# Editing a nanobody against peptidyl-tRNA hydrolase

Target, peptidyl-tRNA hydrolase: MVEYKQCIIIRDDLKLSKGKLAVQVAHAAVSAAEWASRSDLENWKEGGQKKVVLRVEKLQDLFELKEKARREGLSTALITDAGLTEIAPGTVTVLGIGPARADYIDKVTGNLKLV

Starting nanobody binder, numbered sequentially rather than by an antibody scheme: EVQLLESGGGEVQPGGSLRLSCAASGFTFGIALMSWYRQAPGKQREWVSTIDLGGRTHYAESVKGRFTISRDNAKNTLYLQMSSLRAEDTAVYYCAADGGAYDSANGFYWSTKDYWGQGTLVTVKP

Folding the sequences together gives this model.
């Protein structure tokens, strides 16, 4: 059976509290799922909505990954923090990719490190 | 309807300068994450630069120090000032409103859809 997953990518260069990071990850999951195909979304939900959180070193990596994901036809969402924390208002914090077939996701994120 | 219309492309000699503009309408420009992308002949589209909601600018390594992104929220216009142009900068340049979700607790606009312009051609003559 083909596995489906969603990847959520955080930045190592940001120091977010656990609660703030968790909310940003949640925003990414919901927002990226809004643009998934109905088929991908339904298959992912039936399979238990597997999510994997990965990390990159810097913001530029998120922009490059987003474009790579778009070239593969994957849904994406960049999440910004509105400035409730010590980081500057409008800081991009997290990137959501998918849900989609795991093999398509892996083409974009397969070399990234787990959190 | 969201529209992004690029202008300012053209032919230029190596070392020259161009300023690209992107007129935006149909969405709240002042809170949008705005970016430039480019696609050279025979290559995949690549990220060039982004200006975030706080006005901070970010650049791909290949253009850092030569390109400057800016925005004028009063005119709903995004700019890319390009200088020290090289042959490898030859590409169609695209304006984009990068889709994303914002923390709504502060009244930021939620947008998950990417919007794209049709592109403007920049040719740096050999």
């Amino acid at each position: 059976m083909v596995e489906y997953k969603q990847c959520i990518i955080i930045r190592d260069d940001l120091k977010l509290s656990k609660g703030k990071l968790a909310v940003q990850v949640a925003h990414a999951a919901v927002s990226a799922a809004e643009w998934a195909s109905r088929s991908d979304l339904e298959n992912w939900k039936e399979g238990g909505q597997k999510k994997v959180v990965l990390r990159v070193e810097k913001l530029q990596d998120l922009f490059e990954l987003k474009e790579k994901a778009r070239r593969e036809g994957l849904s994406t969402a960049l999440i910004t923090d509105a400035g409730l924390t010590e980081i500057a208002p409008g800081t991009v914090t997290v990137l959501g990719i998918g849900p989609a077939r795991a093999d398509y996701i892996d083409k974009v994120t397969g070399n990234l490190k787990l959190v | 309807e969201v529209q992004l219309l690029e202008s300012g492309g053209g032919e230029v000699q190596p070392g020259g300068s161009l300023r690209l503009s992107c007129a935006a309408s149909g969405f709240t420009f002042g809170i949008a994450l705005m970016s430039w992308y480019r696609q050279a002949p025979g290559k995949q589209r690549e990220w060039v630069s982004t200006i975030d909601l706080g006005g901070r600018t970010h650049y791909a390594e290949s253009v850092k120090g030569r390109f400057t992104i800016s925005r004028d929220n009063a005119k709903n216009t995004l700019y890319l000032q390009m200088s020290s142009l090289r042959a490898e900068d030859t590409a169609v340049y695209y304006c984009a409103a990068d889709g994303g979700a914002y923390d709504s607790a502060n009244g930021f606009y939620w947008s998950t859809k990417d919007y794209w312009g049709q592109g403007t051609l920049v040719t740096v003559k050999p």

Every structure and outcome here is a computed prediction, with no laboratory measurement behind it.

## Step 1: positions 98 and 108

The binder's CDR3 loop takes D to R at position 98 and F to T at position 108. Predicted binding deteriorates sharply, so the starting design remains the parent, the design that receives the next edits.

Binder D98 forms salt bridges with target K66 and R70, while binder F108 has no steady partner. Arginine probably meets repulsion at this positive patch, although the variant's pose is too uncertain to confirm that.

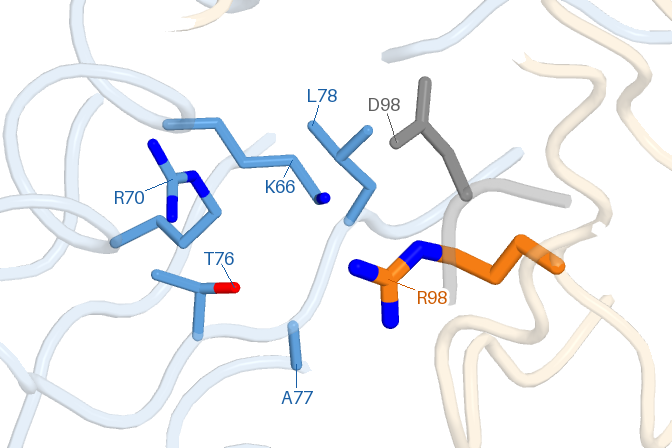
D to R at position 98, old side chain gray and new orange, with target K66, R70 and L78 in blue. Here and below, any dashes link polar atoms that lie close in one sampled model; the text follows the consensus of the predictions, so the two can differ.

## Step 2: positions 53 and 110

Making L to I at position 53 and W to S at position 110 leaves predicted binding about as it is, and the parent stays.

In CDR2, the branched isoleucine rests against target T80, where leucine meets G90. Serine grazes target S31, L78 and I79, replacing a tryptophan without stable contacts. The pose shifts, and contacts gained and lost elsewhere apparently balance.

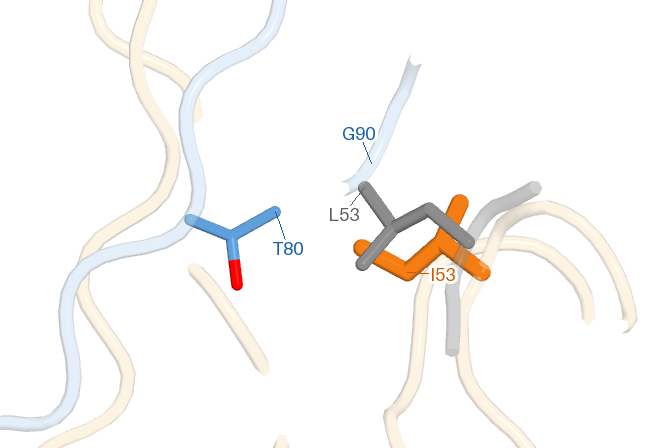
L to I at position 53, with target T80 and G90.

## Step 3: positions 100 and 114

With G to Y at position 100 and D to S at position 114, the modelled complex seems more loosely bound. Neither edit is kept.

Binder D114 pairs its charge with target K66 and R70, whereas serine offers only a hydrogen bond to K66. Tyrosine finds no lasting partner, and the pose moves. Lost charge and added bulk are both plausible causes.

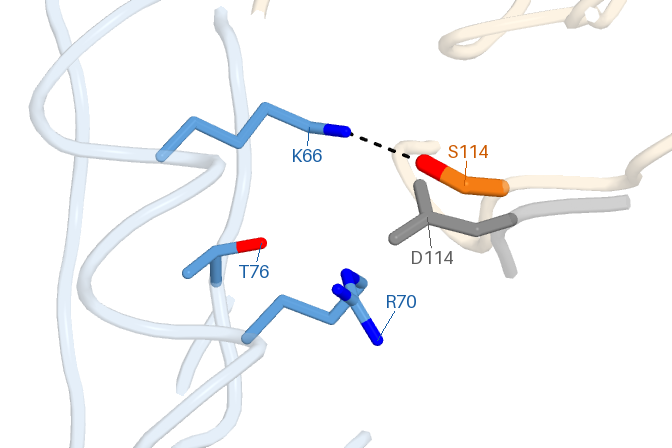
D to S at position 114, with target K66, R70 and T76.

## Step 4: positions 54 and 98

With G to V at position 54 and D to Q at position 98, predicted binding stays roughly put, and the parent is unchanged.

Valine turns a glancing contact with target P89 into a fuller one. Glutamine lies against target K66 but gives up aspartate's salt bridges. Either a neutral residue is tolerable here or the valine compensates.

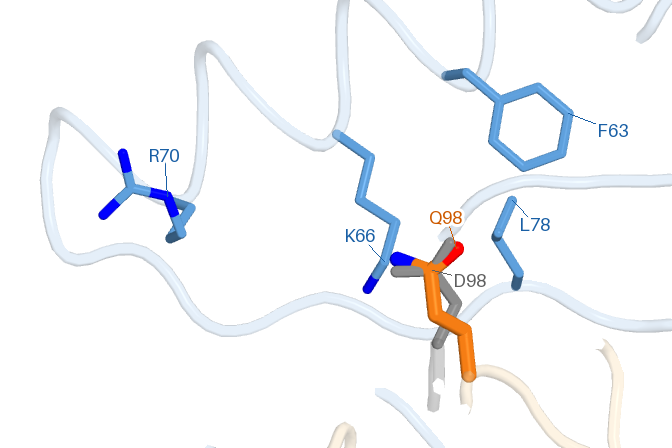
D to Q at position 98, with target F63, K66, R70 and L78.

## Step 5: positions 101 and 108

The edits are A to V at position 101 and F to L at position 108. Judged against the parent, the predicted hold is neither firmer nor looser, so both are dropped.

Valine preserves alanine's backbone hydrogen bonds with target L78 and T80 and adds contact with I79. The backbone pairing may matter more than the extra carbon. Binder position 108 remains unengaged.

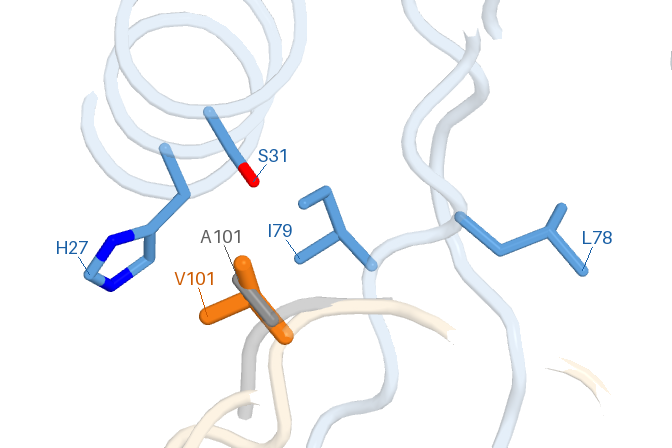
A to V at position 101, with target H27, S31, L78 and I79.

## Step 6: positions 107 and 108

For the variant with G to R at position 107 and F to I at position 108, predicted binding improves. It becomes the parent.

Neither position steadily touches the target before or after, so direct contacts do not explain the gain. Binder N106 now reaches target V23, while binder R45 loses a backbone hydrogen bond to target R71. The edits may change how CDR3 sits.

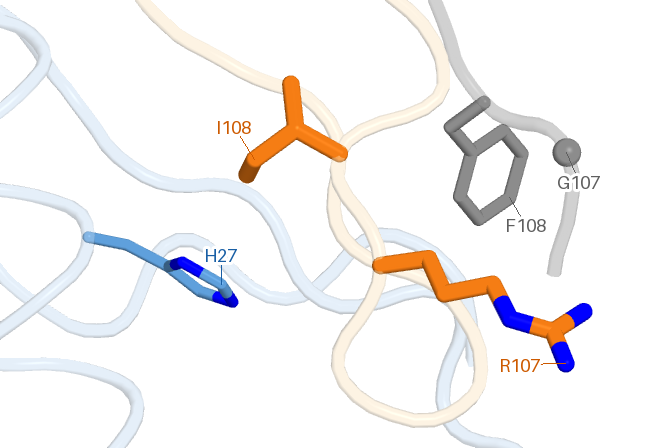
G to R at position 107 and F to I at position 108, with target H27 and the old binder overlaid on the new pose.

## Step 7: positions 102 and 110

Making Y to I at position 102 and W to K at position 110 strengthens predicted binding, and both edits carry forward.

Tyrosine only brushes target T80, D81 and A82, while the smaller isoleucine settles against A82. Binder position 110 has no firm contact either way, and lysine may suit an exposed site better than tryptophan. Binder R45 also regains its bond to target R71. The edits' contributions cannot be separated.

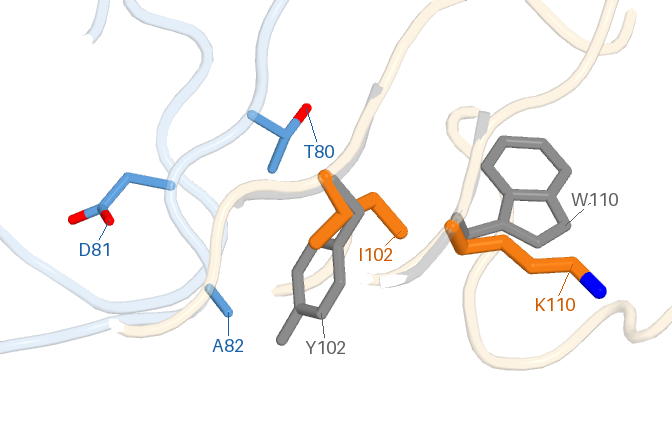
Y to I at position 102 and W to K at position 110, with target T80, D81 and A82.

## Step 8: positions 101 and 113

With A to K at position 101 and K to R at position 113, the modelled complex seems far more loosely bound. The parent stands.

Arginine keeps the contact with target W35, but binder position 101 loses its backbone pairing with target L78 and T80 as the pose shifts. Since valine preserves that pairing in step 5, lysine's length or charge is the likelier problem.

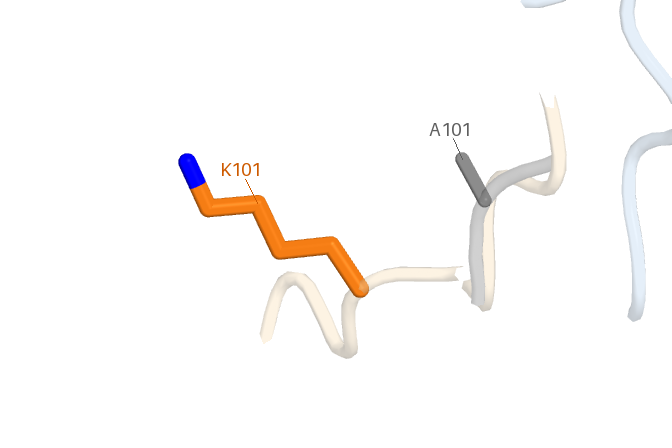
A to K at position 101, with the old binder overlaid on the new pose and no target residue near enough to draw.

## Step 9: positions 33 and 103

With L to V at position 33 and D to R at position 103, predicted binding goes down steeply, and the pair is discarded.

In the current parent, D103 makes a salt bridge with target K20 and hydrogen bonds with target Q24 and H27. Arginine reverses the charge and forfeits these, though it keeps the backbone bonds to target T80 and A82. In CDR1, the shorter valine reaches target V92 but no longer F63 or L78. Either loss could matter.

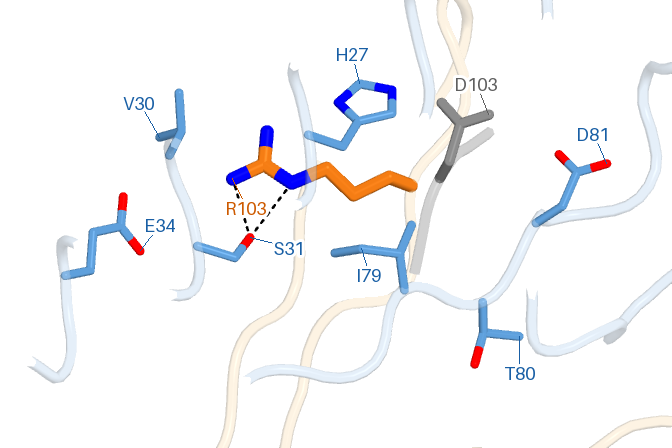
D to R at position 103, with target H27, I79, T80 and D81.

## Step 10: positions 99 and 106

The edits are G to D at position 99 and N to L at position 106. The predicted hold is much looser than the parent's, so neither is retained.

Binder G99 pairs its backbone with target L78, a bond that aspartate loses. Leucine meets target H27 instead of V23, and the pose changes. Position 99 may need glycine's small size or unusual backbone angles.

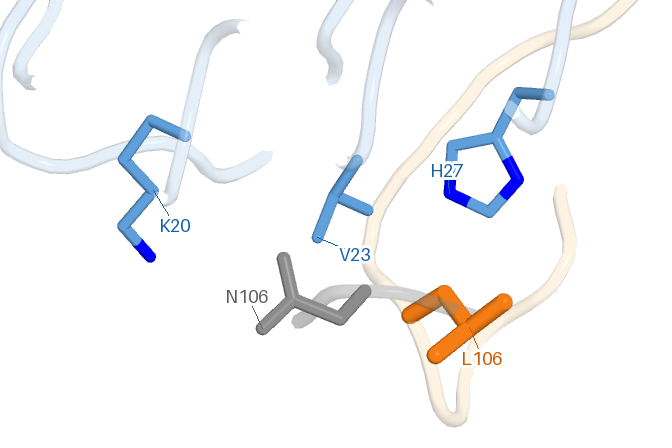
N to L at position 106, with target K20, V23 and H27.

## Step 11: positions 99 and 107

For the variant with G to Y at position 99 and R to N at position 107, predicted binding deteriorates greatly. The parent stays.

Binder position 107 only skims the target either way. Tyrosine loses glycine's backbone bond to target L78, and binder A101 also lets go of L78 in the shifted pose. Such different replacements having similar effects suggests a need for glycine, though neither is tested alone.

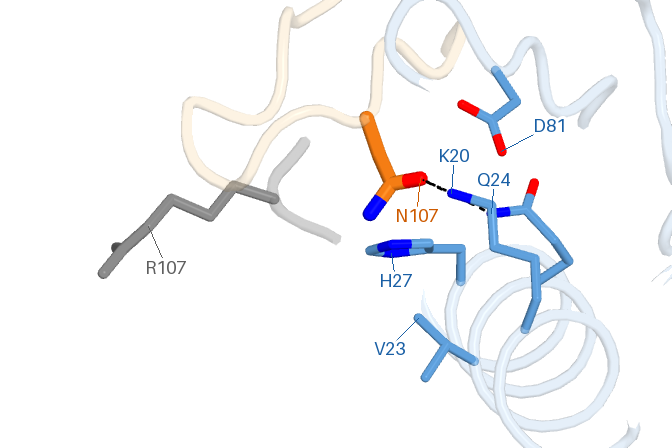
R to N at position 107, with target K20, H27 and D81 and the old binder overlaid on the new pose.

## Step 12: positions 52 and 109

Making D to S at position 52 and Y to W at position 109 strengthens predicted binding, giving a new parent.

Aspartate hardly reaches target G90, whereas serine nestles against it and hydrogen-bonds to its backbone. A small hydroxyl is plausibly easier to bury here than a carboxylate. Binder position 109 has no steady contact before or after, but an indirect contribution remains possible.

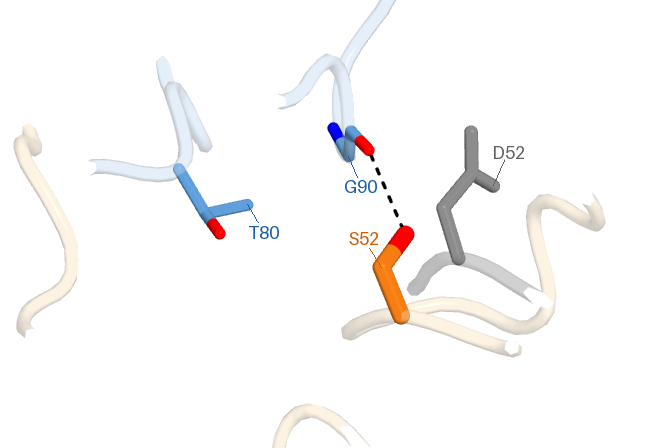
D to S at position 52, with target T80 and G90.

## Step 13: positions 98 and 106

With D to I at position 98 and N to G at position 106, the modelled complex seems much more loosely bound, and both edits are dropped.

Isoleucine touches target K66 and L78 but cannot replace aspartate's salt bridges to K66 and R70. Glycine loses asparagine's contact with target V23. Binder Y37 also releases target E67 and R70, so the disturbance seems to spread into the framework.

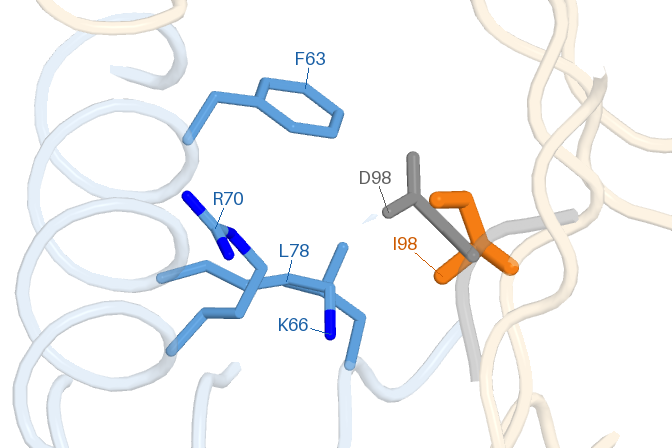
D to I at position 98, with target F63, K66, R70 and L78.

## Step 14: positions 98 and 100

With D to Q at position 98 and G to F at position 100, predicted binding goes far down. The parent is retained.

Glutamine again loses the salt bridges, phenylalanine merely grazes target L78, and binder G99 loses its backbone bond to L78. The same glutamine is tolerated in step 4, which casts suspicion on bulk at position 100, although the parent and partner edit differ.

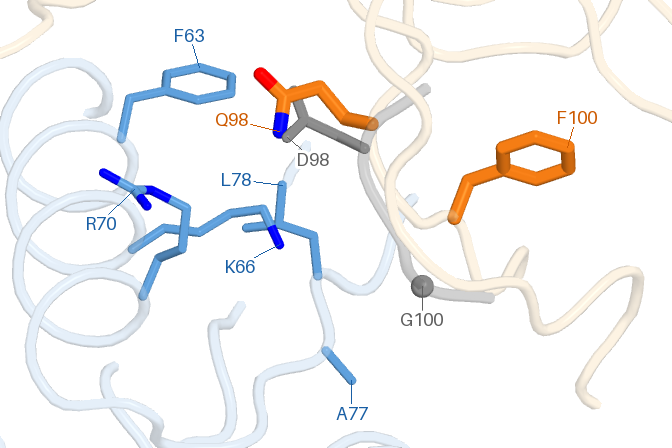
D to Q at position 98 and G to F at position 100, with target K66, R70, A77 and L78.

## Step 15: positions 106 and 113

The edits are N to G at position 106 and K to F at position 113. Against the parent, the predicted hold is far looser, and neither carries forward.

Glycine again gives up target V23. Lysine lies against target W35, but phenylalanine, although aromatic, finds no stable partner. The pose shifts, suggesting that one or both original residues help position CDR3.

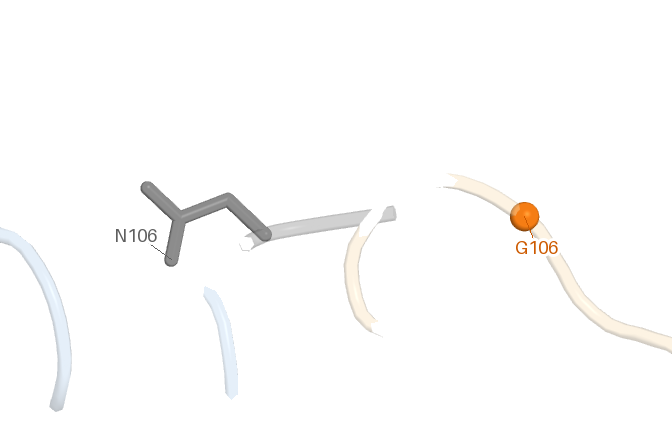
N to G at position 106, with the old binder overlaid on the new pose and no target residue near enough to draw.

## Step 16: positions 101 and 103

For the variant with A to L at position 101 and D to W at position 103, predicted binding deteriorates sharply, leaving the parent in place.

Both positions keep their backbone pairing, and leucine adds contacts with target H27 and I79. Tryptophan, however, loses aspartate's polar bonds to target K20, Q24 and H27. As in step 9, nonpolar contact appears a poor substitute, though leucine may also crowd the loop.

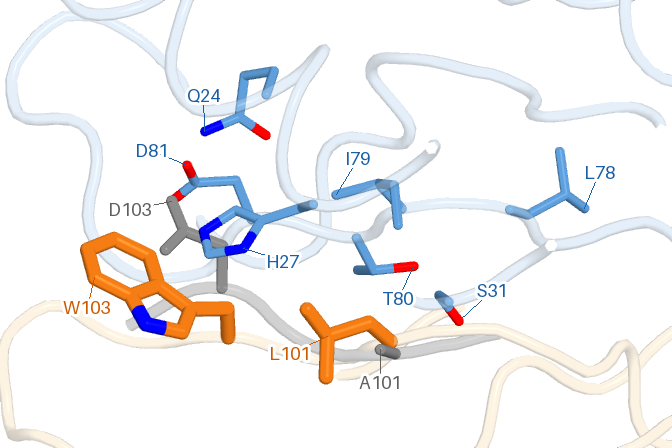
A to L at position 101 and D to W at position 103, with target Q24, H27, I79 and T80.

## Step 17: positions 50 and 100

Making T to E at position 50 and G to I at position 100 greatly weakens predicted binding, and neither edit is kept.

Threonine sits against target F63, and glutamate brings a charge beside the nonpolar L59 and F63, which is probably costly. Isoleucine only brushes target L78 and T80, adding bulk with little contact. Binder S52 also loses its hydrogen bond to target G90.

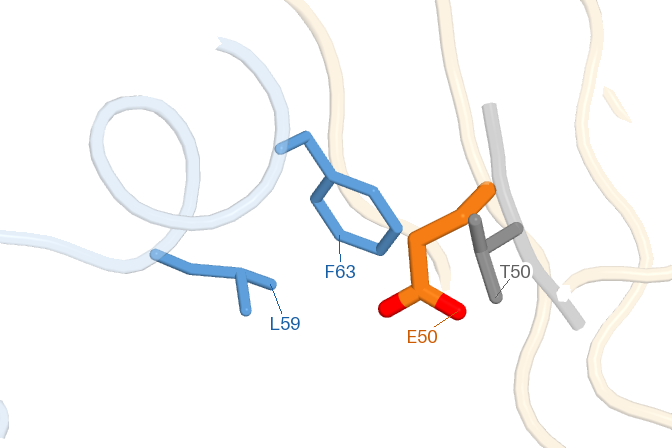
T to E at position 50, with target L59 and F63.

## What this target wants from a binder

The best design comes from step 12 and includes the edits of steps 6 and 7. It has a confidently modelled interface and is predicted to bind far better than the start.

Final sequence: EVQLLESGGGEVQPGGSLRLSCAASGFTFGIALMSWYRQAPGKQREWVSTISLGGRTHYAESVKGRFTISRDNAKNTLYLQMSSLRAEDTAVYYCAADGGAIDSANRIWKSTKDYWGQGTLVTVKP

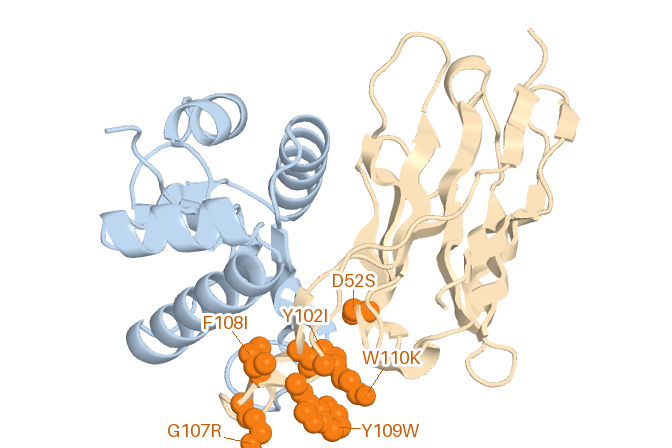
The final complex, target pale blue and binder pale orange, with side chains that differ from the start as orange spheres.

The predictions favor a CDR3 whose backbone, at G99, A101 and D103, pairs with target L78, T80 and A82. They also favor acidic side chains on either side: binder D98 and D114 face target K66 and R70, and binder D103 engages target K20, Q24 and H27.

Around that core, the favored binder places nonpolar L33 against target L78 and V92, small polar S52 against target G90, N106 against target V23, and the long K113 against target W35. Its framework aromatics Y37, W47 and W116 lie along the target helix bearing F63 and R70. Binder positions 102 and 107 to 110 offer room for change, with isoleucine favored at 102 and 108.

Because edits come in pairs, the cautions are inferences. The predictions favor not replacing the binder's glycines at 99 and 100, and avoiding lysine at 101, charge at 50, glycine at 106, arginine or isoleucine at 98, and loss of aspartate at 103 or 114.